Antibody Fv mutations against an HTH arsR-type domain protein

The target was an HTH arsR-type domain-containing protein from the Parcubacteria group.

Target sequence: MRFDSPEADLIFTALGNKTRRRILQRLSQKPARSISELARAFGISNTAASNQIKILEQAELVIRSQRGKYNHVILAPERTLEILLAIASQFS

Starting Fv, numbered sequentially along each chain: VH: DVQLKQSGPGLVQPSQSLSITCTVSGFSGTSYYDHWVRQSPGKGLEWLGVIFSTGVTNYNAAFISRLTISKDNSKSQVFFKMNSLQANDTGIYYCGRKDYRGGMSYWGQGTSVTVSS VL: DIQMTQTTSSLSASLGDRVTISCRASQDINLVLNWYQQKPDGTVKLLIYYAANLQSGVPSRFSGSGSGTDYSLTISNLEQEDIATYFCQQLFSRLRTFGGGTKLEIK

Backbone model:
């Protein structure tokens, strides 16, 4: 990933908000069953939570997975690993 | 249709290097990563490493001292090189391409590799 | 390192049967698990990604379930073409690991 690319813009936009970083940290422990679960956990509306998740999805930091009546939100470990390694390589 | 075609030698002498080229055709995405897996009688399926769309790599620690994965995007090719092969490296080596969302995954046909004197 | 265990290495079933193949992780892998089918000729394809999502083009008789450390692949209405070895793989940790495989045969 180049730091001056559109992909980098999506990633840094996604990570540039405290609530979105807290959502990612929460998802690193276990998936959420729904956006409503995250809304309750962070004390925000369902609409606000949905907007945060859309931004995270555009950066490919989270994945949605329908399982029965629930549409789970799952941290995308491949993308998070790639970002960590790409940032580290910029300073070597 | 997406195809991953593998090329490389099938017979390798002990202590020599293995090189496999994976050529991708019919793929139209930009959000993907490529990985390598081998299958052997003694160890089953082993993940060897990955090269991300950025060119950054992540290797299985057991292979990091002798494995290099690289690519040439202009030719749609991914390269696998492993040094110092021994008899227990005998097996079938696969390349694969996946998207980050998990919904697309393509595997090469496999390269059968025998390490013998 | 996360070990993936498929305790059943070989399974024999009749056409039309419902078959369940199990996979257990040595620690919680948060639904980050794929199922692959390897045909006798060595061709491999993805069946299920992230525990329960059916890959495009895979028949609906395949389904995945589970959470935490315990996962399963179910084939309803077993067909002749389902003769294959089935592998689970976790992608949660940096080192991706596979189960030992379950060979499915039609009796």
């Amino acid at each position: 990933m180049r730091f001056d690319s559109p992909e980098a813009d999506l990633i840094f936009t996604a990570l540039g908000n405290k609530t979105r970083r807290r959502i990612l940290q929460r998802l690193s422990q276990k998936p959420a069953r729904s956006i409503s679960e995250l809304a309750r956990a962070f004390g925000i509306s369902n609409t606000a939570a949905s907007n945060q998740i859309k931004i995270l999805e555009q950066a490919e930091l989270v994945i949605r997975s329908q399982r029965g009546k629930y549409n789970h939100v799952i941290l995308a470990p491949e993308r998070t690993l790639e970002i960590l390694l790409a940032i580290a390589s910029q300073f070597s | 249709d997406v195809q991953l075609k593998q090329s490389g030698p099938g017979l390798v002498q002990p202590s020599q290097s293995l090189s496999i080229t994976c050529t991708v055709s019919g793929f139209s995405g930009t959000s993907y990563y490529d990985h390598w897996v081998r299958q052997s009688p003694g160890k089953g399926l082993e993940w060897l490493g990955v090269i991300f769309s950025t060119g950054v790599t992540n290797y299985n620690a057991a292979f990091i001292s002798r494995l290099t994965i690289s690519k040439d995007n202009s030719k749609s090719q991914v390269f696998f090189k492993m040094n110092s092969l021994q008899a227990n490296d005998t097996g079938i080596y696969y390349c694969g391409r996946k998207d980050y969302r998990g919904g697309m995954s393509y595997w090469g046909q496999g390269t059968s590799v025998t390490v013998s004197s | 390192d996360i070990q993936m265990t498929q305790t059943t290495s070989s399974l024999s079933a009749s056409l039309g049967d419902r078959v369940t193949i199990s996979c257990r992780a040595s620690q919680d892998i948060n639904l980050v698990l794929n199922w692959y089918q390897q045909k006798p000729d060595g061709t491999v394809k993805l069946l299920i990604y992230y525990a329960a999502n059916l890959q495009s083009g895979v028949p609906s008789r395949f389904s995945g379930s589970g959470s935490g450390t315990d996962y399963s692949l179910t084939i309803s209405n077993l067909e002749q073409e389902d003769i294959a070895t089935y592998f689970c793989q976790q992608l949660f940790s940096r080192l991706r690991t596979f189960g030992g495989g379950t060979k499915l045969e039609i009796k």

All structures and binding effects described here were predicted by computation, and none was measured in a laboratory.

The first mutant, heavy-chain M104I, was predicted to bind about as well as the starting design. Neither side chain at this CDR-H3 position kept contact with the target. Elsewhere, heavy-chain Y33 took over hydrogen bonding to target E82 from heavy-chain S53 and T54, and heavy-chain K98 formed a salt bridge to target E78. The starting design remained the running best.

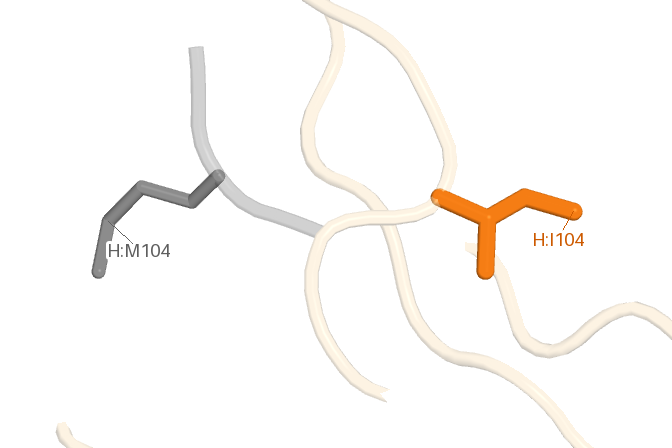
Heavy-chain M104I, with the old binder laid onto the new pose and no target residue near enough to draw; close-ups show old side chains in gray, new ones in orange and target residues in blue. In every panel, a dashed line is a polar contact in that particular model; only those that persist from model to model count as bonds in the text.

Heavy-chain S105G with light-chain N30R, L31I and F92N left predicted binding essentially unchanged. In CDR-L1, N30 had hydrogen-bonded to the backbone of target Q29, whereas the longer arginine bonded to that of S28 and lay along Q29, K30 and P31. Isoleucine touched the same target residues as leucine, P31, R67 and I74, and the other mutated positions made no lasting contact. The mutations were not kept.

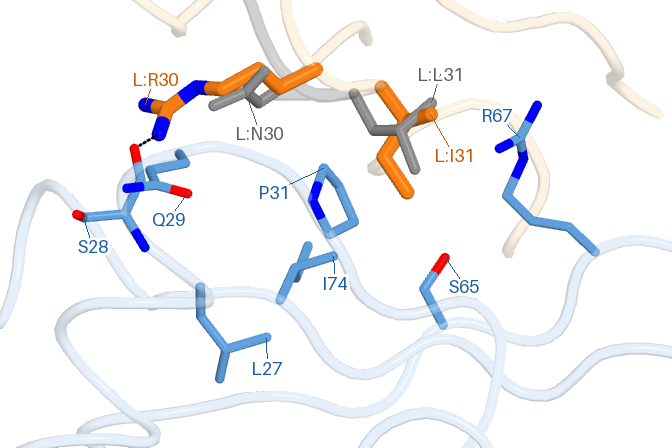
Light-chain N30R and L31I with target S28, Q29, P31, R67 and I74.

Heavy-chain F52L and N58Y, combined with light-chain L31G and L91M, were predicted to bind worse than the running best. In CDR-H2, F52 had rested against target L81 and E82, and N58 against L85. Light-chain L91 had only grazed target P77 and E78. The mutant could not be placed reliably on the target. Shrinking F52 and removing the L31 side chain may have cost nonpolar contact, but no single mutation could be blamed.

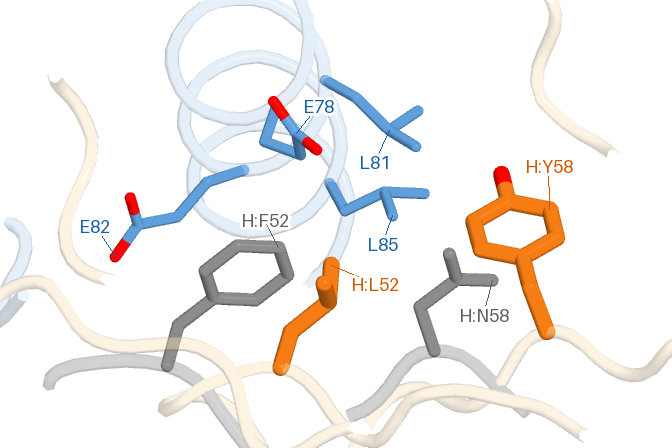
Heavy-chain F52L and N58Y with target E78, L81, E82 and L85.

A mutant carrying heavy-chain S53A and light-chain L31I and F92L was predicted to bind better. Heavy-chain S53 had hydrogen-bonded to target E82. Alanine has no hydroxyl, but its backbone bonded to E82, as did the backbone of neighboring T54. Light-chain I31 added target H72 to the contacts leucine had made, while position 92 still had no consistent partner. A closer fit of CDR-H2 around the E82 carboxylate may have helped, although the mutations were not separated. All three were carried forward in the new running best.

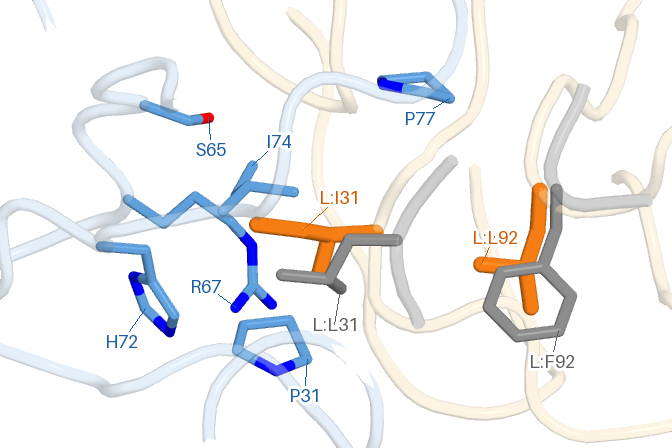
Light-chain L31I and F92L with target P31, R67, H72, I74 and P77.

Predicted binding was far worse with light-chain R96E. This CDR-L3 arginine had formed a salt bridge with target E78, and glutamate put a negative charge beside that acid instead. Repulsion was the likely cause. The disturbance also reached CDR-H2, where heavy-chain A53 and T54 lost their hydrogen bonds to target E82.

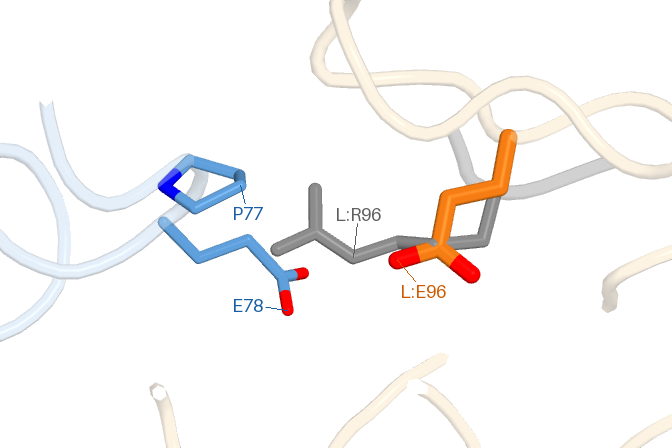
Light-chain R96E with target P77 and E78.

Heavy-chain S31Y was also predicted to bind far worse than the running best. The small CDR-H1 serine had hydrogen-bonded to target E60, and with tyrosine there was no trustworthy model of the complex. Tyrosine also has a hydroxyl, but holds it at the end of a bulky ring, which probably did not suit this spot.

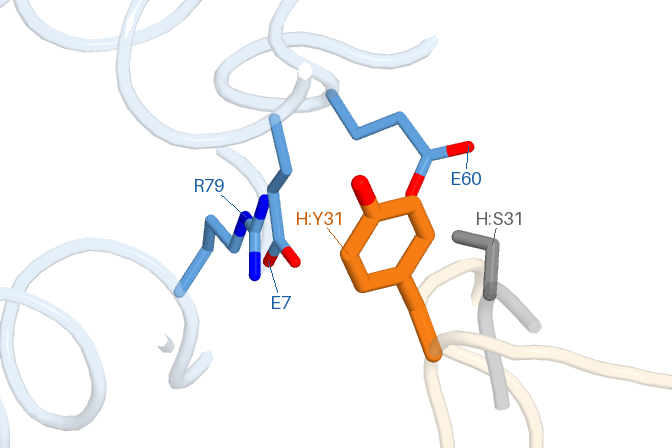
Heavy-chain S31Y with target E7, E60 and R79.

Together, heavy-chain S31P, F52I, A53V and R101S gave far worse predicted binding. S31 and the CDR-H3 residue R101 had engaged target E60 through a hydrogen bond and a salt bridge. F52 had lain against target E78, L81 and E82, and the A53 backbone had bonded to E82. The mutant's placement was uncertain. Losing the hydroxyl and positive charge facing E60 while reshaping CDR-H2 was a plausible cause.

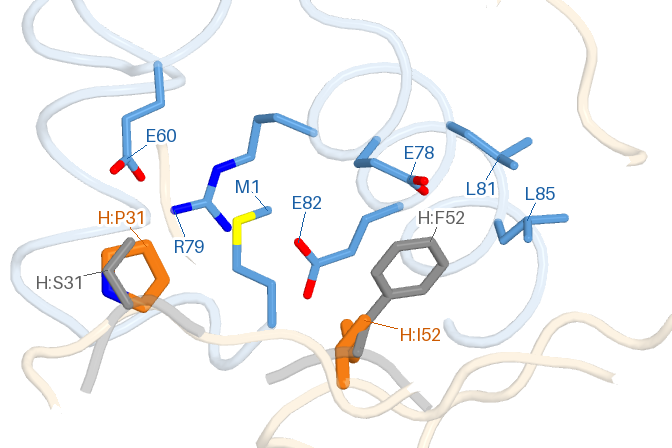
Heavy-chain F52I and S31P, laid onto the earlier design's pose, with target E60, E78, L81 and E82.

The mutant with heavy-chain T54W and light-chain V32G and L91R was predicted to bind far worse. T54 had hydrogen-bonded to the backbone of target M1 and held E82 through both side chain and backbone. The light-chain residues had only brushed the target, V32 at I74 and P77, and L91 at P77 and E78. No dependable pose emerged. Tryptophan lacks threonine's hydroxyl and may have crowded E82, but the other mutations could have contributed.

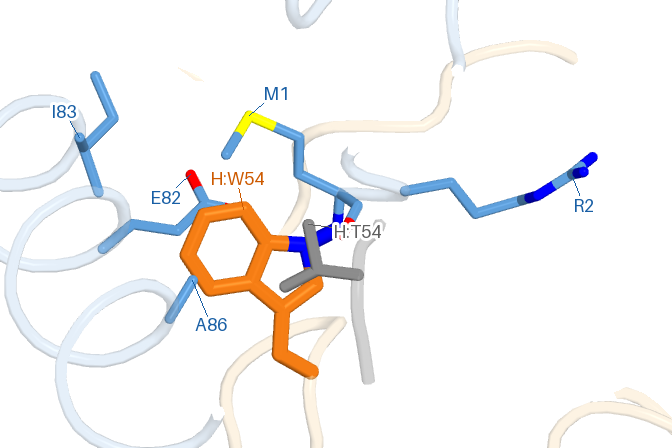
Heavy-chain T54W with target M1, R2, E82, I83 and A86.

With heavy-chain Y100F, the design was predicted to bind far worse. This CDR-H3 tyrosine had touched target E60, E78, R79 and E82 and hydrogen-bonded to E82. Phenylalanine kept only the contacts with E78 and R79, and the heavy-chain A53 and T54 backbones also let go of E82. In this version of the interface, the hydroxyl apparently helped hold the polar network around E82 together.

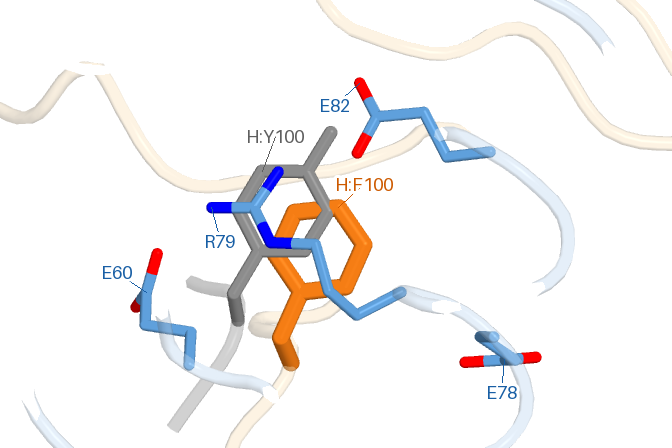
Heavy-chain Y100F with target E60, E78, R79 and E82.

Light-chain R96Y was predicted to bind better and became the running best. The salt bridge to target E78 gave way to an aromatic ring lying against that glutamate. Heavy-chain H35 now hydrogen-bonded to E78, and heavy-chain Y33 took up target E82 as heavy-chain Y100 left it. Position 96 therefore did not need a positive charge. A neutral ring seemed to suit it, with other residues satisfying the acid.

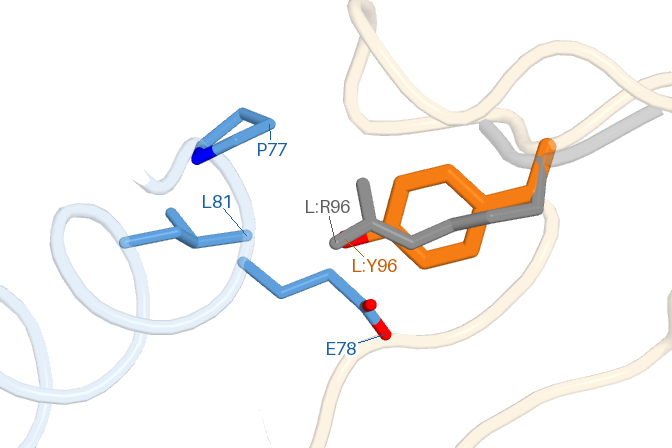
Light-chain R96Y with target P77, E78 and L81.

Combining heavy-chain F52L with light-chain Y50F and N53K made predicted binding far worse. F52 had contacted target E78 and E82. In CDR-L2, Y50 had covered I63 and I74 on the target's strands, and N53 had hydrogen-bonded to S65. The mutant had no reliable binding mode. As with the earlier F52 replacements, a lost ring was a possible cause that could not be separated from the accompanying mutations.

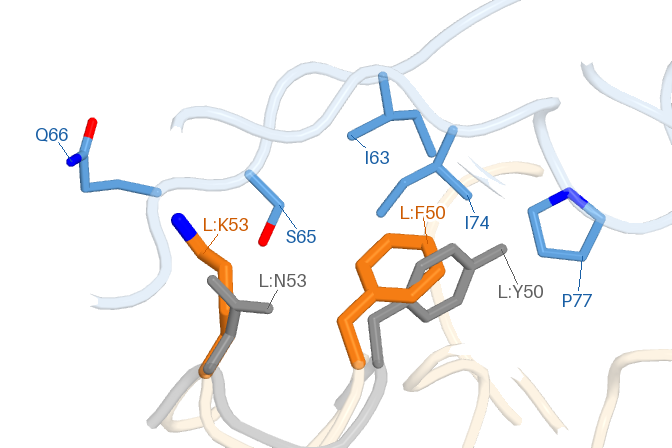
Light-chain Y50F and N53K with target I63, S65, Q66, I74 and P77.

On its own, light-chain V32A was predicted to bind far worse. Valine had made only glancing contact with target I74 and P77, and alanine made none that persisted. Across the interface, heavy-chain F52 lost target E78, and the A53 and T54 backbones lost their bonds to target E82. The slight local contact did not explain so large an effect, which may have reflected a shift of the whole Fv.

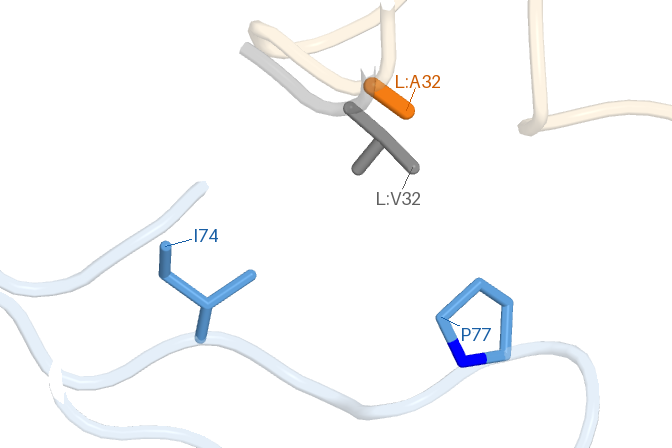
Light-chain V32A with target I74 and P77.

Heavy-chain S31Q, A53V and Y100I with light-chain Y96L were predicted to bind worse than the running best. Glutamine only skimmed target E60, where serine had made a hydrogen bond, while V53 preserved the backbone bond to E82. Y100 had spanned target E60, I63, A76 and R79, but isoleucine reached only E60. Light-chain L96 hardly met target E78. A new salt bridge from heavy-chain R101 to E60 apparently did not make up for the combined losses.

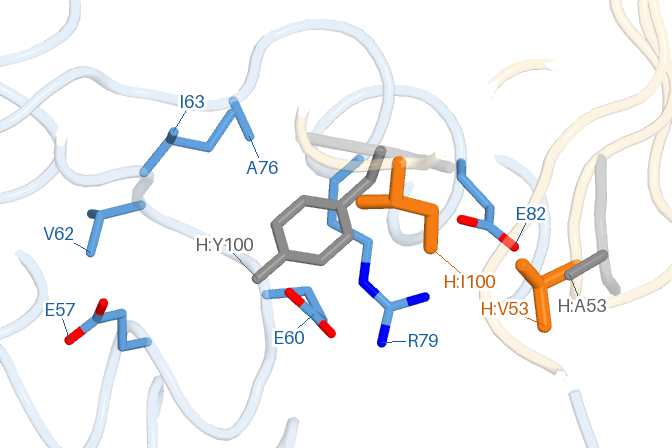
Heavy-chain Y100I and A53V with target E60, I63, A76, R79 and E82.

Heavy-chain Y100P and M104I with light-chain I31E and V32A were predicted to bind far better, and all four entered the running best. E31 kept isoleucine's contacts with target P31 and I74, formed a salt bridge with R67 and hydrogen-bonded to H72, a good chemical match for this basic patch. P100 touched only target E60, but may have set CDR-H3 in a useful shape, since heavy-chain R101 now bonded to the backbone of target V62. The gain came despite heavy-chain D99 approaching the like-charged E60. I104 stayed off the target, and A32 just brushed P77.

The credit could not be assigned to one mutation. M104I had been neutral alone and V32A strongly unfavorable in earlier designs, so the effect of V32A evidently depended on its surroundings or was outweighed here.

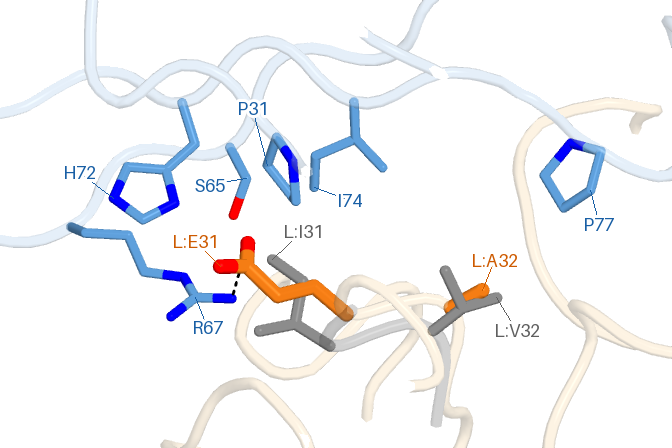
Light-chain I31E and V32A with target P31, R67, H72, I74 and P77.

Light-chain L92Y made no clear difference to predicted binding. In the running best, this CDR-L3 leucine had come to rest on target P77. Tyrosine instead hydrogen-bonded to the backbone of target S28. The exchange of a nonpolar contact for a polar one seemed roughly even, and leucine was retained.

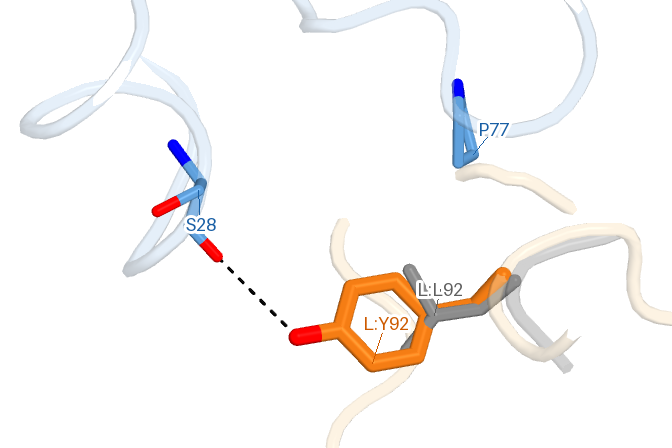
Light-chain L92Y with target S28 and P77.

Heavy-chain Y33R was predicted to bind far worse. The CDR-H1 tyrosine had lain against target E78 and E82 and hydrogen-bonded to E82. Arginine formed salt bridges with both, but also came close to the positive target R79, and heavy-chain A53 and T54 lost their hydrogen bonds to E82. Repulsion and disruption of that network probably outweighed the new charge pairs.

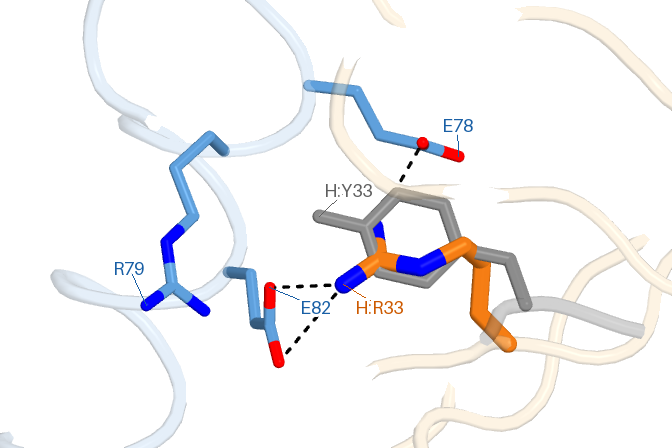
Heavy-chain Y33R with target E78, R79 and E82.

Predicted binding was far worse for heavy-chain F52Y with light-chain N30I and Y50W. Y52 touched target E82 as phenylalanine had. Isoleucine gave up the N30 hydrogen bond to the backbone of target S28 and the contact with P31, lying against S28 and Q29 instead. Tryptophan extended the Y50 contacts with target I63, I74 and P77 to L75 and A76, and its backbone bonded to R67. Despite this broader coverage, heavy-chain A53 and T54 again lost their bonds to target E82, which may have mattered more.

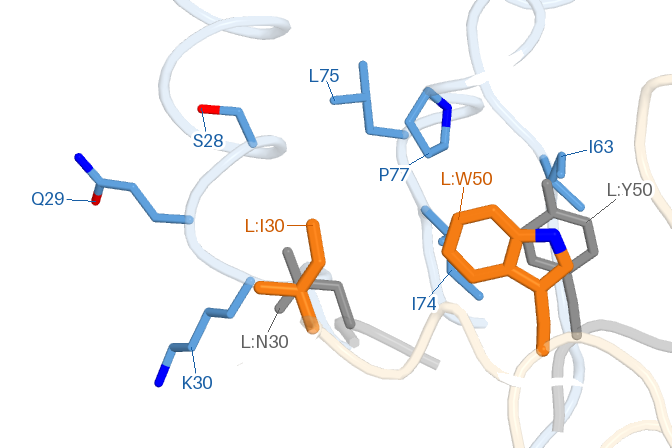
Light-chain Y50W and N30I with target S28, Q29, I63, I74, L75 and P77.

Heavy-chain Y33R and K98L with light-chain Y50L and Y96K were predicted to bind far worse than the running best. R33 paired with target E82 but lacked tyrosine's contact with E78. In CDR-H3, K98 had formed a salt bridge to target E78, whereas leucine made no stable contact, and light-chain K96 supplied a bridge instead. L50 kept tyrosine's nonpolar contacts and added a backbone bond to target R67. The heavy-chain A53 and T54 backbones again released E82. Y33R had been strongly unfavorable alone and could have accounted for much of the loss.

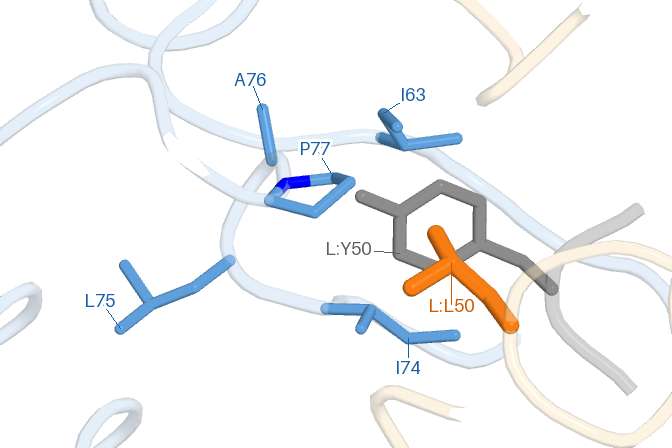
Light-chain Y50L with target I63, I74, L75, A76 and P77.

The best design overall carried heavy-chain S53A, Y100P and M104I and light-chain L31E, V32A, F92L and R96Y. It was predicted to bind far better than the starting design, with a confidently modelled interface.

Final sequence: VH: DVQLKQSGPGLVQPSQSLSITCTVSGFSGTSYYDHWVRQSPGKGLEWLGVIFATGVTNYNAAFISRLTISKDNSKSQVFFKMNSLQANDTGIYYCGRKDPRGGISYWGQGTSVTVSS VL: DIQMTQTTSSLSASLGDRVTISCRASQDINEALNWYQQKPDGTVKLLIYYAANLQSGVPSRFSGSGSGTDYSLTISNLEQEDIATYFCQQLLSRLYTFGGGTKLEIK

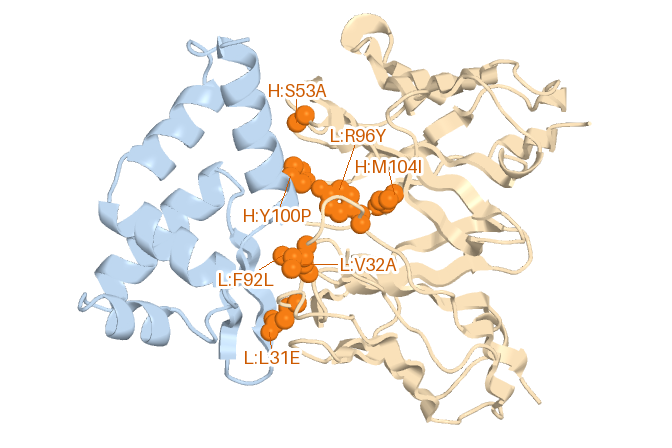
The whole final complex, with the target in pale blue, the binder in pale orange and side chains that differ from the start as orange spheres.

The predictions favored a binder built around the target's helical glutamates, E78 and E82. Target E82 was held by heavy-chain Y33, the ring of F52, the T54 hydroxyl and the backbones of A53 and T54, and every mutant seen to lose those backbone bonds was predicted to bind far worse. Target E78 was best served by a neutral ring at light-chain 96, with heavy-chain H35 and K98 as polar partners. Target E60 favored a small hydrogen-bonding residue at heavy-chain 31, with P100 and R101 alongside.

On the light chain, the best design offered an acid at position 31 to target R67 and H72, Y50 to the nonpolar I63, I74 and P77, and asparagines at 30 and 53 to the S28 backbone and S65, though none of these choices was tested alone. The predictions argued against an acid at light-chain 96, arginine at heavy-chain 33 and a bulky ring at heavy-chain 31, and against trimming light-chain V32 by itself. Extra salt bridges or broader contact brought no predicted benefit when the hold on target E82 was lost.